The starting design is a 65-residue minibinder whose two helices, joined by a loop, lie against a largely helical face of a DUF86 domain-containing protein from Cyanophyceae.

Target sequence: MTHLDREIILRKLQVMLRNLGLLQRHSRASEQEFLENVEQQLIVERLLHLIIEAAIDINNHLLVSNSQPPSDTYFNSFIQVGRLGILPAELAQRLAPSAGLRNRLVHEYDDLNLVLVYQAIKFALAQYPQYVEAIQAHLAQK

Starting binder sequence: SEQEKEKKHLREEIRLLKGLIKEIEQIISDADDDEEGGREFKKGKRRVKKFFEDQLEETKKELAQ

Structure prediction before any mutation:
């Protein structure tokens, strides 16, 4: 992996961590407070979108860097990076549904989606740091 | 020169790693120990921070060569 490839991925990791930090600040709200606060809903939706998108960008960069085509779906990008051994397979499987969340954040606006968005705060804060750790461990290998 | 380009990339990686360490430190600092799962949450983040710190030291060694 070139130093330029590492630089690109580290920039995406920084975006991811910055947005995880901002997301954490919104994790203290109750579900009821969240459902009643449209501004917070919009902020959280945007943060989740940016976190997931940065991960998908990293996934596809890693696939291309490993002589694979970019994935045909966002879901599959996580699975394929898991098949390369860069992500633990079980972590890749847990994160792949994030692609569906990203798609719903763009296209759907009902109360059921908002409860799922609220639940996604704790999911992202628990799982995406493990993603960051796995990517960094891969970058350290040369 | 190729050596100067390589060192430029290494310096940029060092800057990025320092920024990543700062971001993860802020996340740890903002976490509430009293919240359910707060101690495990911080433990996971400290592990991530350790990885960045180790990579920072390795990159500094490479730059010094």
């Amino acid at each position: 992996m070139t130093h330029l490839d590492r630089e690109i991925i580290l920039r995406k990791l920084q975006v991811m961590l910055r947005n995880l930090g901002l997301l954490q600040r919104h994790s203290r709200a109750s579900e009821q407070e969240f459902l009643e606060n449209v501004e917070q809903q919009l902020i959280v939706e945007r943060l989740l979108h940016l976190i997931i998108e940065a991960a998908i960008d990293i996934n596809n960069h890693l696939l291309v860097s490993n002589s694979q085509p970019p994935s045909d779906t966002y879901f599959n990008s996580f699975i394929q990076v898991g098949r390369l051994g860069i992500l633990p397979a079980e972590l890749a499987q847990r994160l792949a549904p994030s692609a569906g969340l990203r798609n719903r954040l763009v296209h759907e606006y009902d109360d059921l989606n908002l409860v799922l968005v609220y639940q996604a705060i704790k999911f992202a804060l628990a799982q995406y740091p493990q993603y960051v750790e796995a990517i960094q461990a891969h970058l350290a290998q040369k | 020169s190729e050596q100067e380009k390589e060192k430029k990339h290494l310096r940029e990686e060092i800057r990025l790693l320092k920024g990543l360490i700062k971001e993860i430190e802020q996340i740890i600092s903002d976490a509430d120990d009293d919240e359910e799962g707060g101690r495990e949450f911080k433990k996971g983040k400290r592990r991530v921070k350790k990885f960045f710190e180790d990579q920072l030291e390795e990159t500094k060694k490479e730059l010094a060569q």

All structures and binding effects here are computed, not measured, and may be mistaken.

The binder's first helix runs along the target from His3 to Arg25. In its middle, binder Leu16, Leu17, Leu20 and Ile27 cover a nonpolar strip that includes target Leu10, Leu13, Leu17 and Leu20. Binder Glu12, Glu13 and Asp30 form salt bridges with target Arg11, Arg6 and Arg25, respectively. The second helix sets binder Phe41, Lys45, Arg47, Val48, Phe51 and Phe52 against the target's stretch from Leu125 to Gln136. Each variant is compared with the running best, which at first is this design.

E6T, near the beginning of the first helix, is predicted to be neutral. Binder Glu6 rests against target His3 and hydrogen-bonds to it, whereas the shorter threonine hardly reaches the ring. That bond appears to be worth little, perhaps because water competes for it at the edge of the interface. The starting design remains the running best.

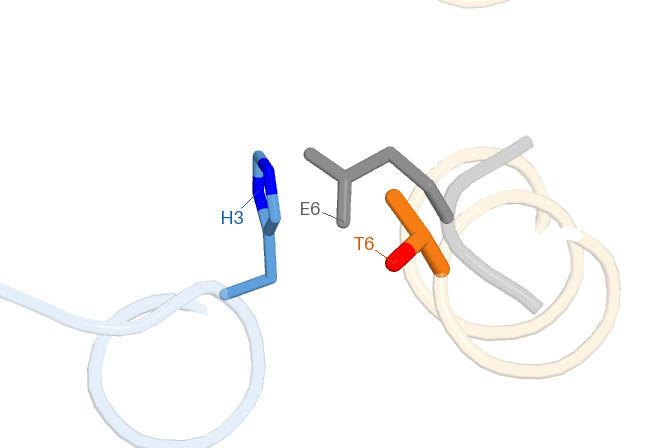
E6T beside target His3, with the old side chain in gray, the new one in orange and the target in blue. Throughout, dashed lines are the polar contacts of just the one model drawn; only those that persist from model to model count as bonds in the text.

Q55V, in the second helix, is expected to hurt. Binder Gln55 only grazes target Arg6, Gln136 and Ala140, yet with valine the binder cannot be placed reliably. Such light contacts do not explain the loss. One possibility is that valine, which branches next to the backbone, suits this helix less well than glutamine does. Gln55 stays.

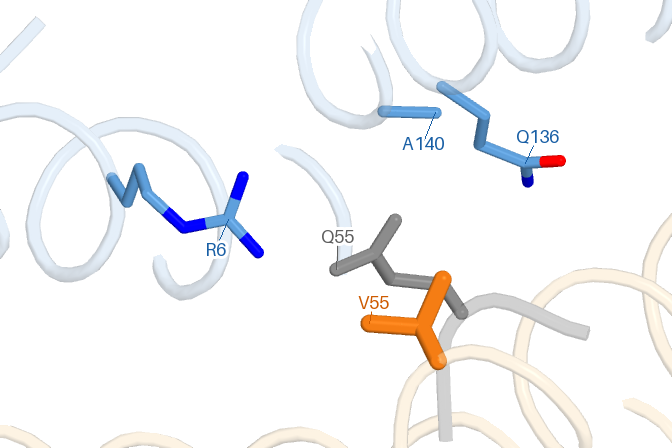
Q55V with target Arg6, Gln136 and Ala140.

At the same position, Q55M is predicted to be tolerated. Methionine reaches target Leu139, and binder Val48 gains a backbone hydrogen bond with target Gln136, while binder Phe41 loses touch with target Leu125. Taken with the valine result, this suggests that a long, flexible side chain matters more here than polarity does. With no net gain, the change is not kept.

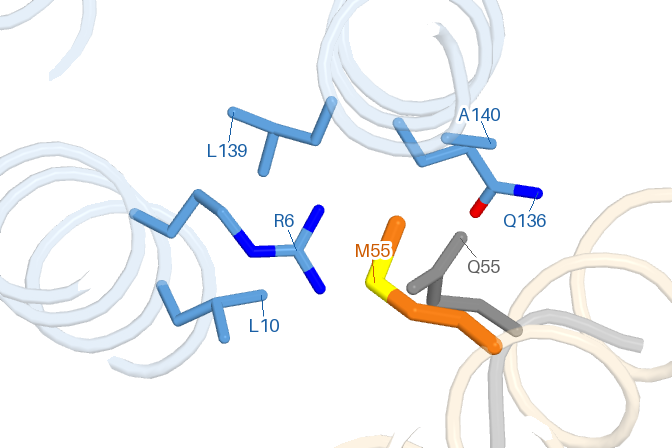
Q55M among target Arg6, Leu10, Gln136, Leu139 and Ala140.

E12K reverses a charge in the first helix and is predicted to be deleterious. Binder Glu12 lies against target Glu7 and forms a salt bridge with target Arg11. Lysine might relieve the repulsion from Glu7, but it would also face the positive Arg11, and the variant has no dependable binding mode. The arginine seems to be the more important neighbor, and Glu12 is retained.

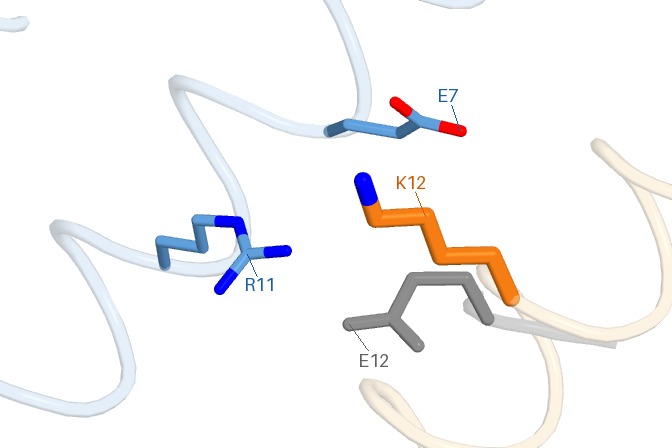
E12K with target Glu7 and Arg11.

G19N, midway along the first helix, is expected to make no real difference. Glycine and asparagine both just brush target Gln14. There appears to be room for a side chain, but the added amide finds no firm partner. The running best is unchanged.

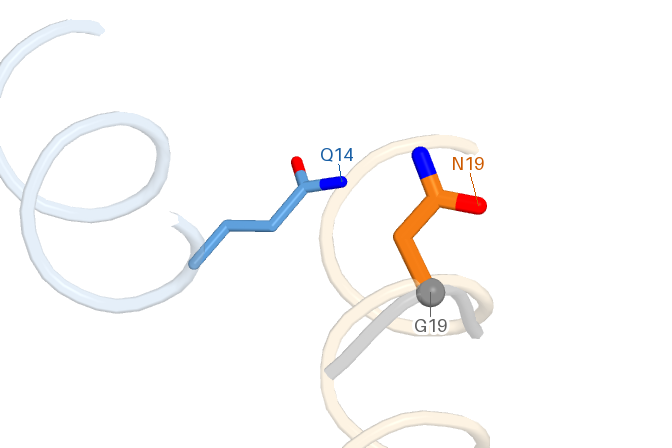
G19N next to target Gln14.

Near the binder's C-terminus, E62K is predicted to be neutral. Binder Glu62 hydrogen-bonds to target His3, while lysine makes no lasting contact with the target. As with E6T, a single polar link to this histidine looks dispensable. The change is not carried forward.

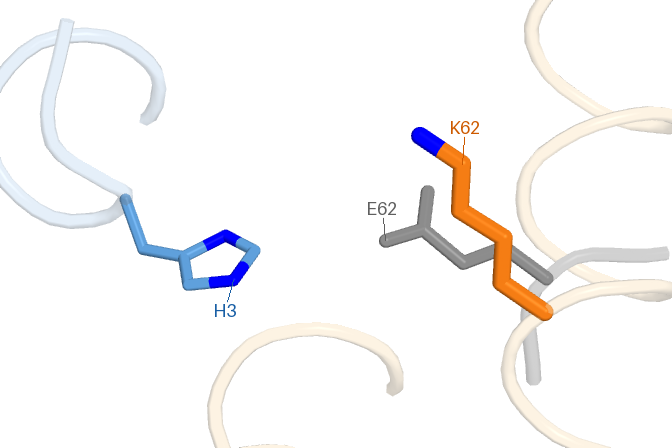
E62K and target His3.

F51V, in the second helix, is predicted to be strongly beneficial. Binder Phe51 lies against target Glu133 and Gln136, and valine keeps only the Gln136 contact. Elsewhere, binder Glu23 meets target Leu17 and binder Asp32 forms a salt bridge with target Arg28, although binder Glu13 comes close to the like charge of target Glu7. A bulky ring may fit poorly over these two polar residues, so that a smaller side chain lets the whole binder settle. This variant becomes the running best.

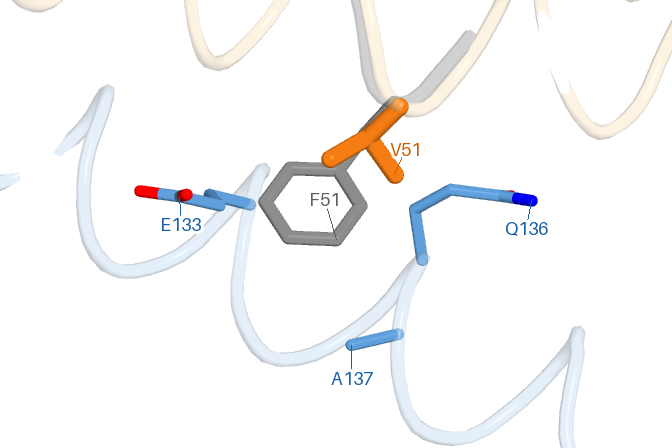
F51V facing target Glu133, Gln136 and Ala137.

L20F is predicted to be severely damaging. Binder Leu20 sits at the center of the first helix's contact face, among target Leu10, Leu13, Gln14 and Leu17. With phenylalanine, no trustworthy arrangement of the complex emerges. Both residues are hydrophobic, so the likely problem is shape: a larger, rigid ring may not fit a space that leucine already fills. Leucine stays.

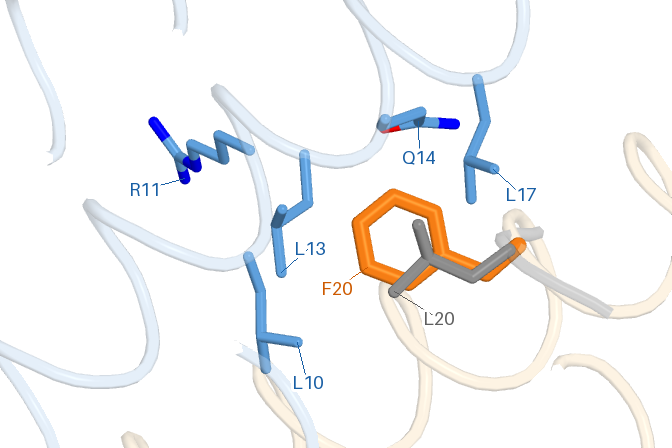
L20F amid target Leu10, Arg11, Leu13, Gln14 and Leu17.

Toward the end of the first helix, I27F is expected to hurt. Binder Ile27 covers target Leu17, Leu20 and Gly21. Phenylalanine leaves Leu17 and extends to target Gln24, Leu125 and Pro129, keeping the backbone hydrogen bond with Gln24. Binder Lys45 gains a hydrogen bond to Gln24 but loses Pro129, and binder Glu23 and Phe41 come away from target Leu17 and Gln24, respectively. The ring seems to gain contacts at its neighbors' expense, and the change is dropped.

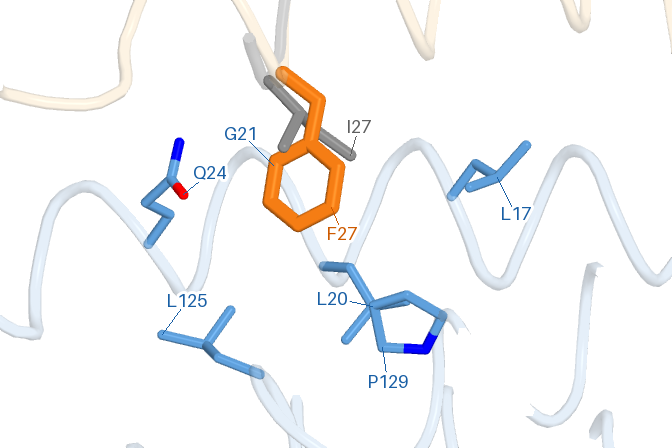
I27F with target Leu17, Leu20, Gly21, Gln24, Leu125 and Pro129.

L20R is predicted to be highly deleterious. Binder Leu20 nestles against target Leu10, Leu13 and Leu17, and with arginine there the binder's placement becomes uncertain. Burying a charge among leucines is generally costly. Together with L20F, this suggests that the site needs both moderate size and nonpolar character. The running best keeps its leucine.

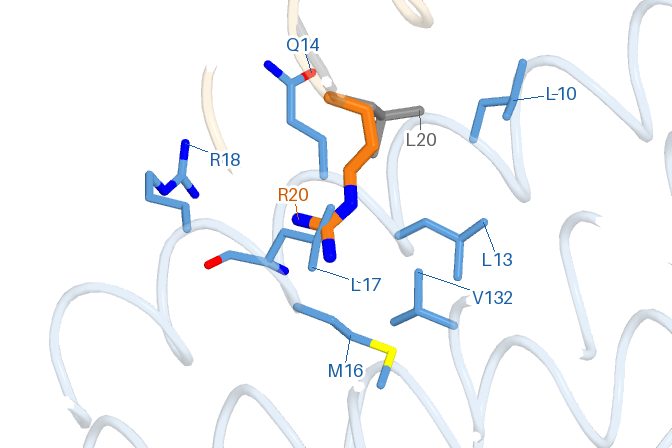
L20R laid onto the earlier design's pose, with target residues including Leu10, Leu13, Gln14 and Leu17.

E12W is expected to hurt badly. Where binder Glu12 sits by target Glu7 and Arg11, tryptophan lands on a different patch, touching target Leu17, Leu20, Pro129 and Val132 and hydrogen-bonding to Glu133. The binder shifts, so that its Glu6 loses target His3 and its Glu13 loses the salt bridge to target Arg6. A large aromatic group on the polar rim may draw the binder out of register by seeking nonpolar surface. The variant is set aside.

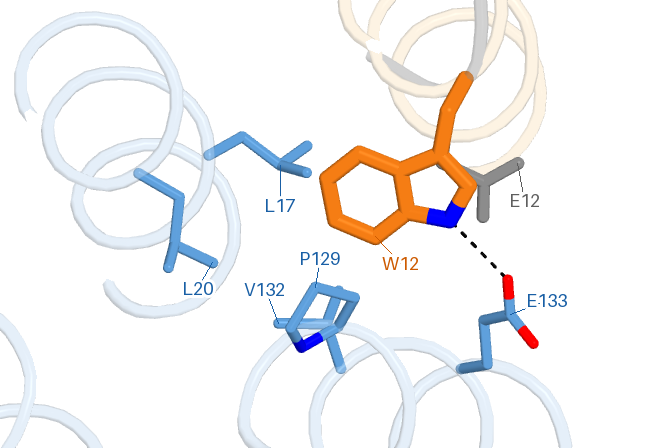
E12W with the old binder laid onto the new pose, beside target Leu17, Leu20, Pro129, Val132 and Glu133.

E12D is predicted to be tolerated. Aspartate sits near the like charge of target Glu7 and no longer bridges to Arg11. Binder His9 and Glu13 lose hydrogen bonds to target Glu7 and His3, respectively, while Glu13 moves away from Glu7 and onto target Leu10. Across the three substitutions at binder position 12, an acidic side chain appears to matter more than the exact salt bridge. Glu12 remains.

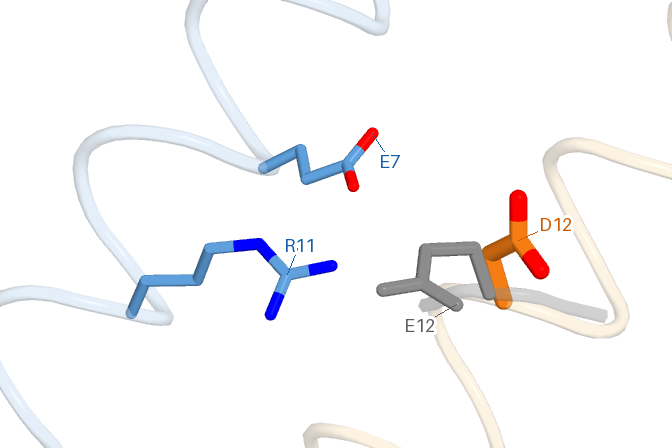
E12D near target Glu7 and Arg11.

In the second helix, K45F is predicted to be highly advantageous. Binder Lys45 leans on target Pro129 and hydrogen-bonds to the backbone of target Leu125. Phenylalanine gives up that bond and keeps the proline contact. Binder Val51 gains target Glu133, while binder Ile27, Asp32 and Phe52 lose their links to target Gln24, Arg28 and Leu17, respectively. These exchanges alone do not explain so large a gain. Plausibly, an aromatic face suits the proline and its nonpolar surroundings better than a charged group that must shed water. The running best is now F51V+K45F.

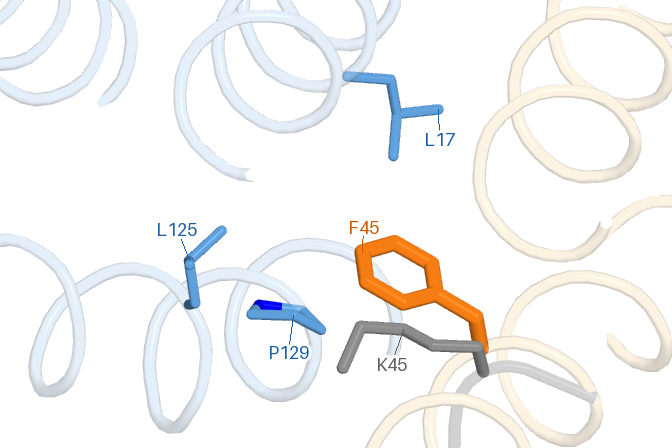
K45F with target Leu17, Leu125 and Pro129.

E23I, in the first helix, is predicted to be neutral. In the running best, binder Glu23 touches target Arg18, whereas isoleucine also reaches Gln14 and Leu17. Binder Leu16 gains a backbone hydrogen bond with target Gln14, but binder Ile27 loses target Leu17. Coverage of that leucine may simply pass from one residue to another. The change is not adopted.

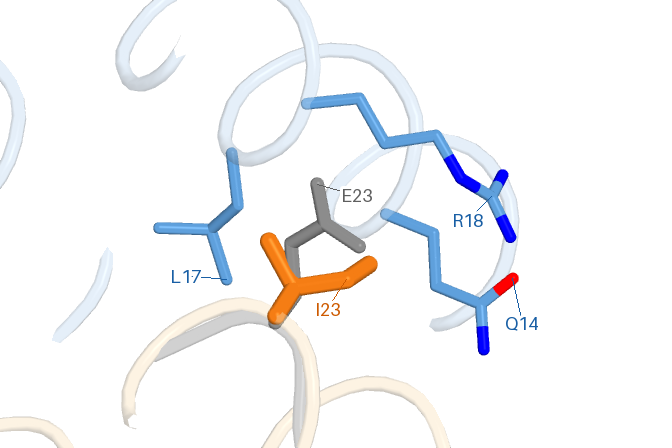
E23I alongside target Gln14, Leu17 and Arg18.

R47N is predicted to be damaging. Binder Arg47, in the second helix, forms a salt bridge with target Glu133, which the short, uncharged asparagine scarcely reaches. Binder Phe45 gains target Leu20, and binder Glu23 loses target Arg18. The missing charge pair is the simplest explanation, and Arg47 is retained.

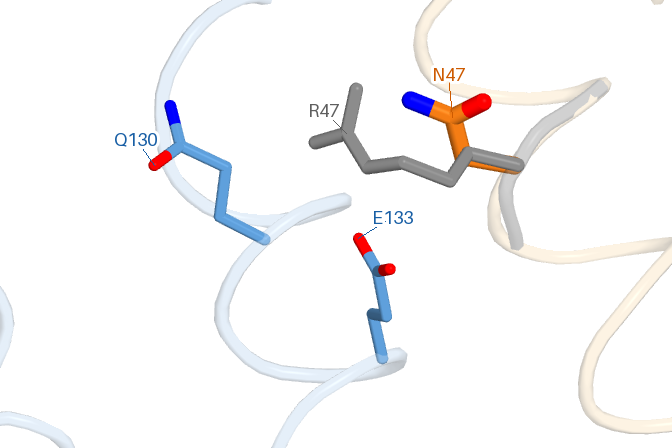
R47N opposite target Gln130 and Glu133.

In the binder's loop, E35N is expected neither to help nor to hurt. Binder Glu35 lies against target Arg28 in a salt bridge, while asparagine has no persistent partner. Binder Phe45 again picks up target Leu20. This charge pair seems less valuable than the one made by binder Arg47, perhaps because a loop is more mobile. Glu35 stays.

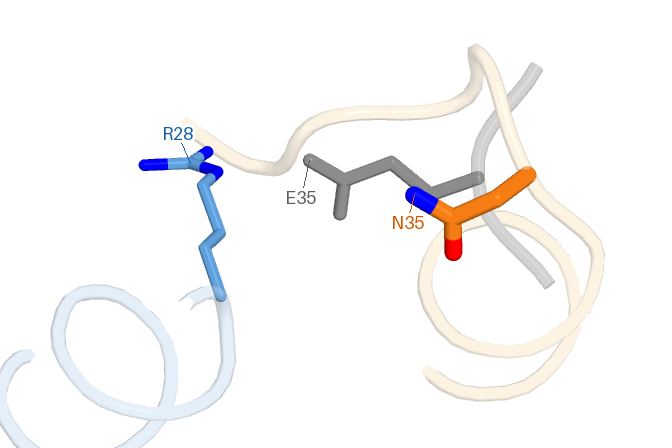
E35N by target Arg28.

A31I, at the start of the loop, is predicted to be beneficial. Binder Ala31 only skims target Gln24 and Arg28, whereas isoleucine rests on Gln24. Binder Glu35 gains a hydrogen bond to target Ser27, and binder Glu36 and Phe41 both reach target Lys122. In exchange, Phe41 leaves Gln24 and binder Leu20 loses target Leu17. The larger side chain probably fills a gap and helps seat the loop. The change is kept.

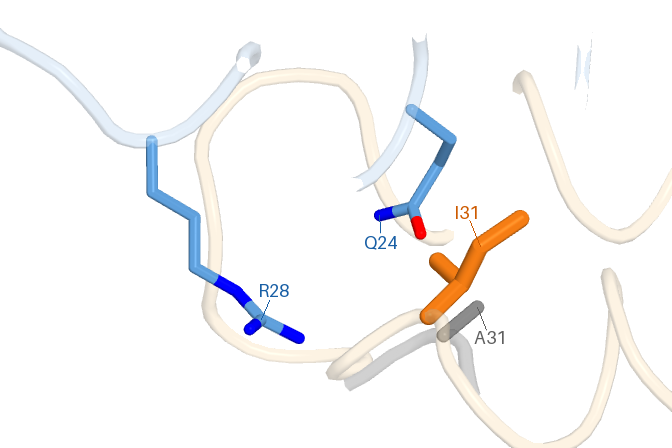
A31I with target Gln24 and Arg28.

The best design overall is F51V+K45F+A31I. It is predicted to bind far better than the starting design, and its interface is modelled with confidence.

Final binder sequence: SEQEKEKKHLREEIRLLKGLIKEIEQIISDIDDDEEGGREFKKGFRRVKKVFEDQLEETKKELAQ

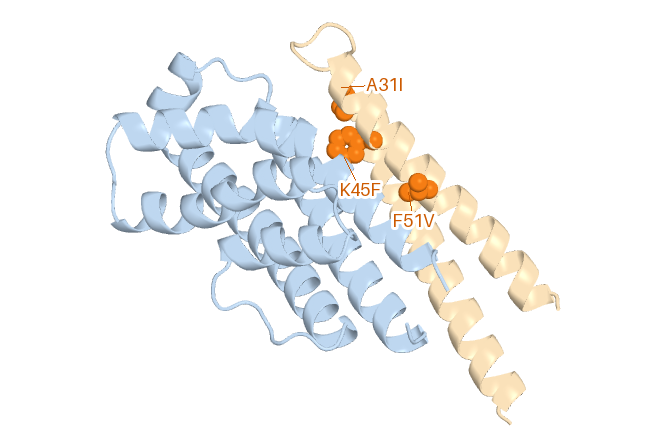
The whole final complex, with the target in pale blue, the binder in pale orange and the side chains that differ from the start as orange spheres.

For this target, the predictions favor a nonpolar core of closely matched size. On the binder's first helix, that means leucine at position 20 against target Leu10, Leu13 and Gln14, and isoleucine at 27 over target Leu17 and Gly21. On the second helix, they favor phenylalanine at 45 against target Pro129, a compact valine at 51 by target Glu133 and Gln136, and a long, flexible glutamine or methionine at 55. In the loop, isoleucine at 31 is preferred to alanine beside target Gln24.

Around that core, the predictions favor an acidic residue at binder position 12 near target Arg11, and arginine at 47 paired with target Glu133. Binder positions 6, 19, 23, 35 and 62 each accept the one substitution tried, without a predicted gain. The choices to avoid, according to the predictions, are phenylalanine at 20, 27 or 51, arginine at 20, lysine at 12 or 45, tryptophan at 12, asparagine at 47 and valine at 55.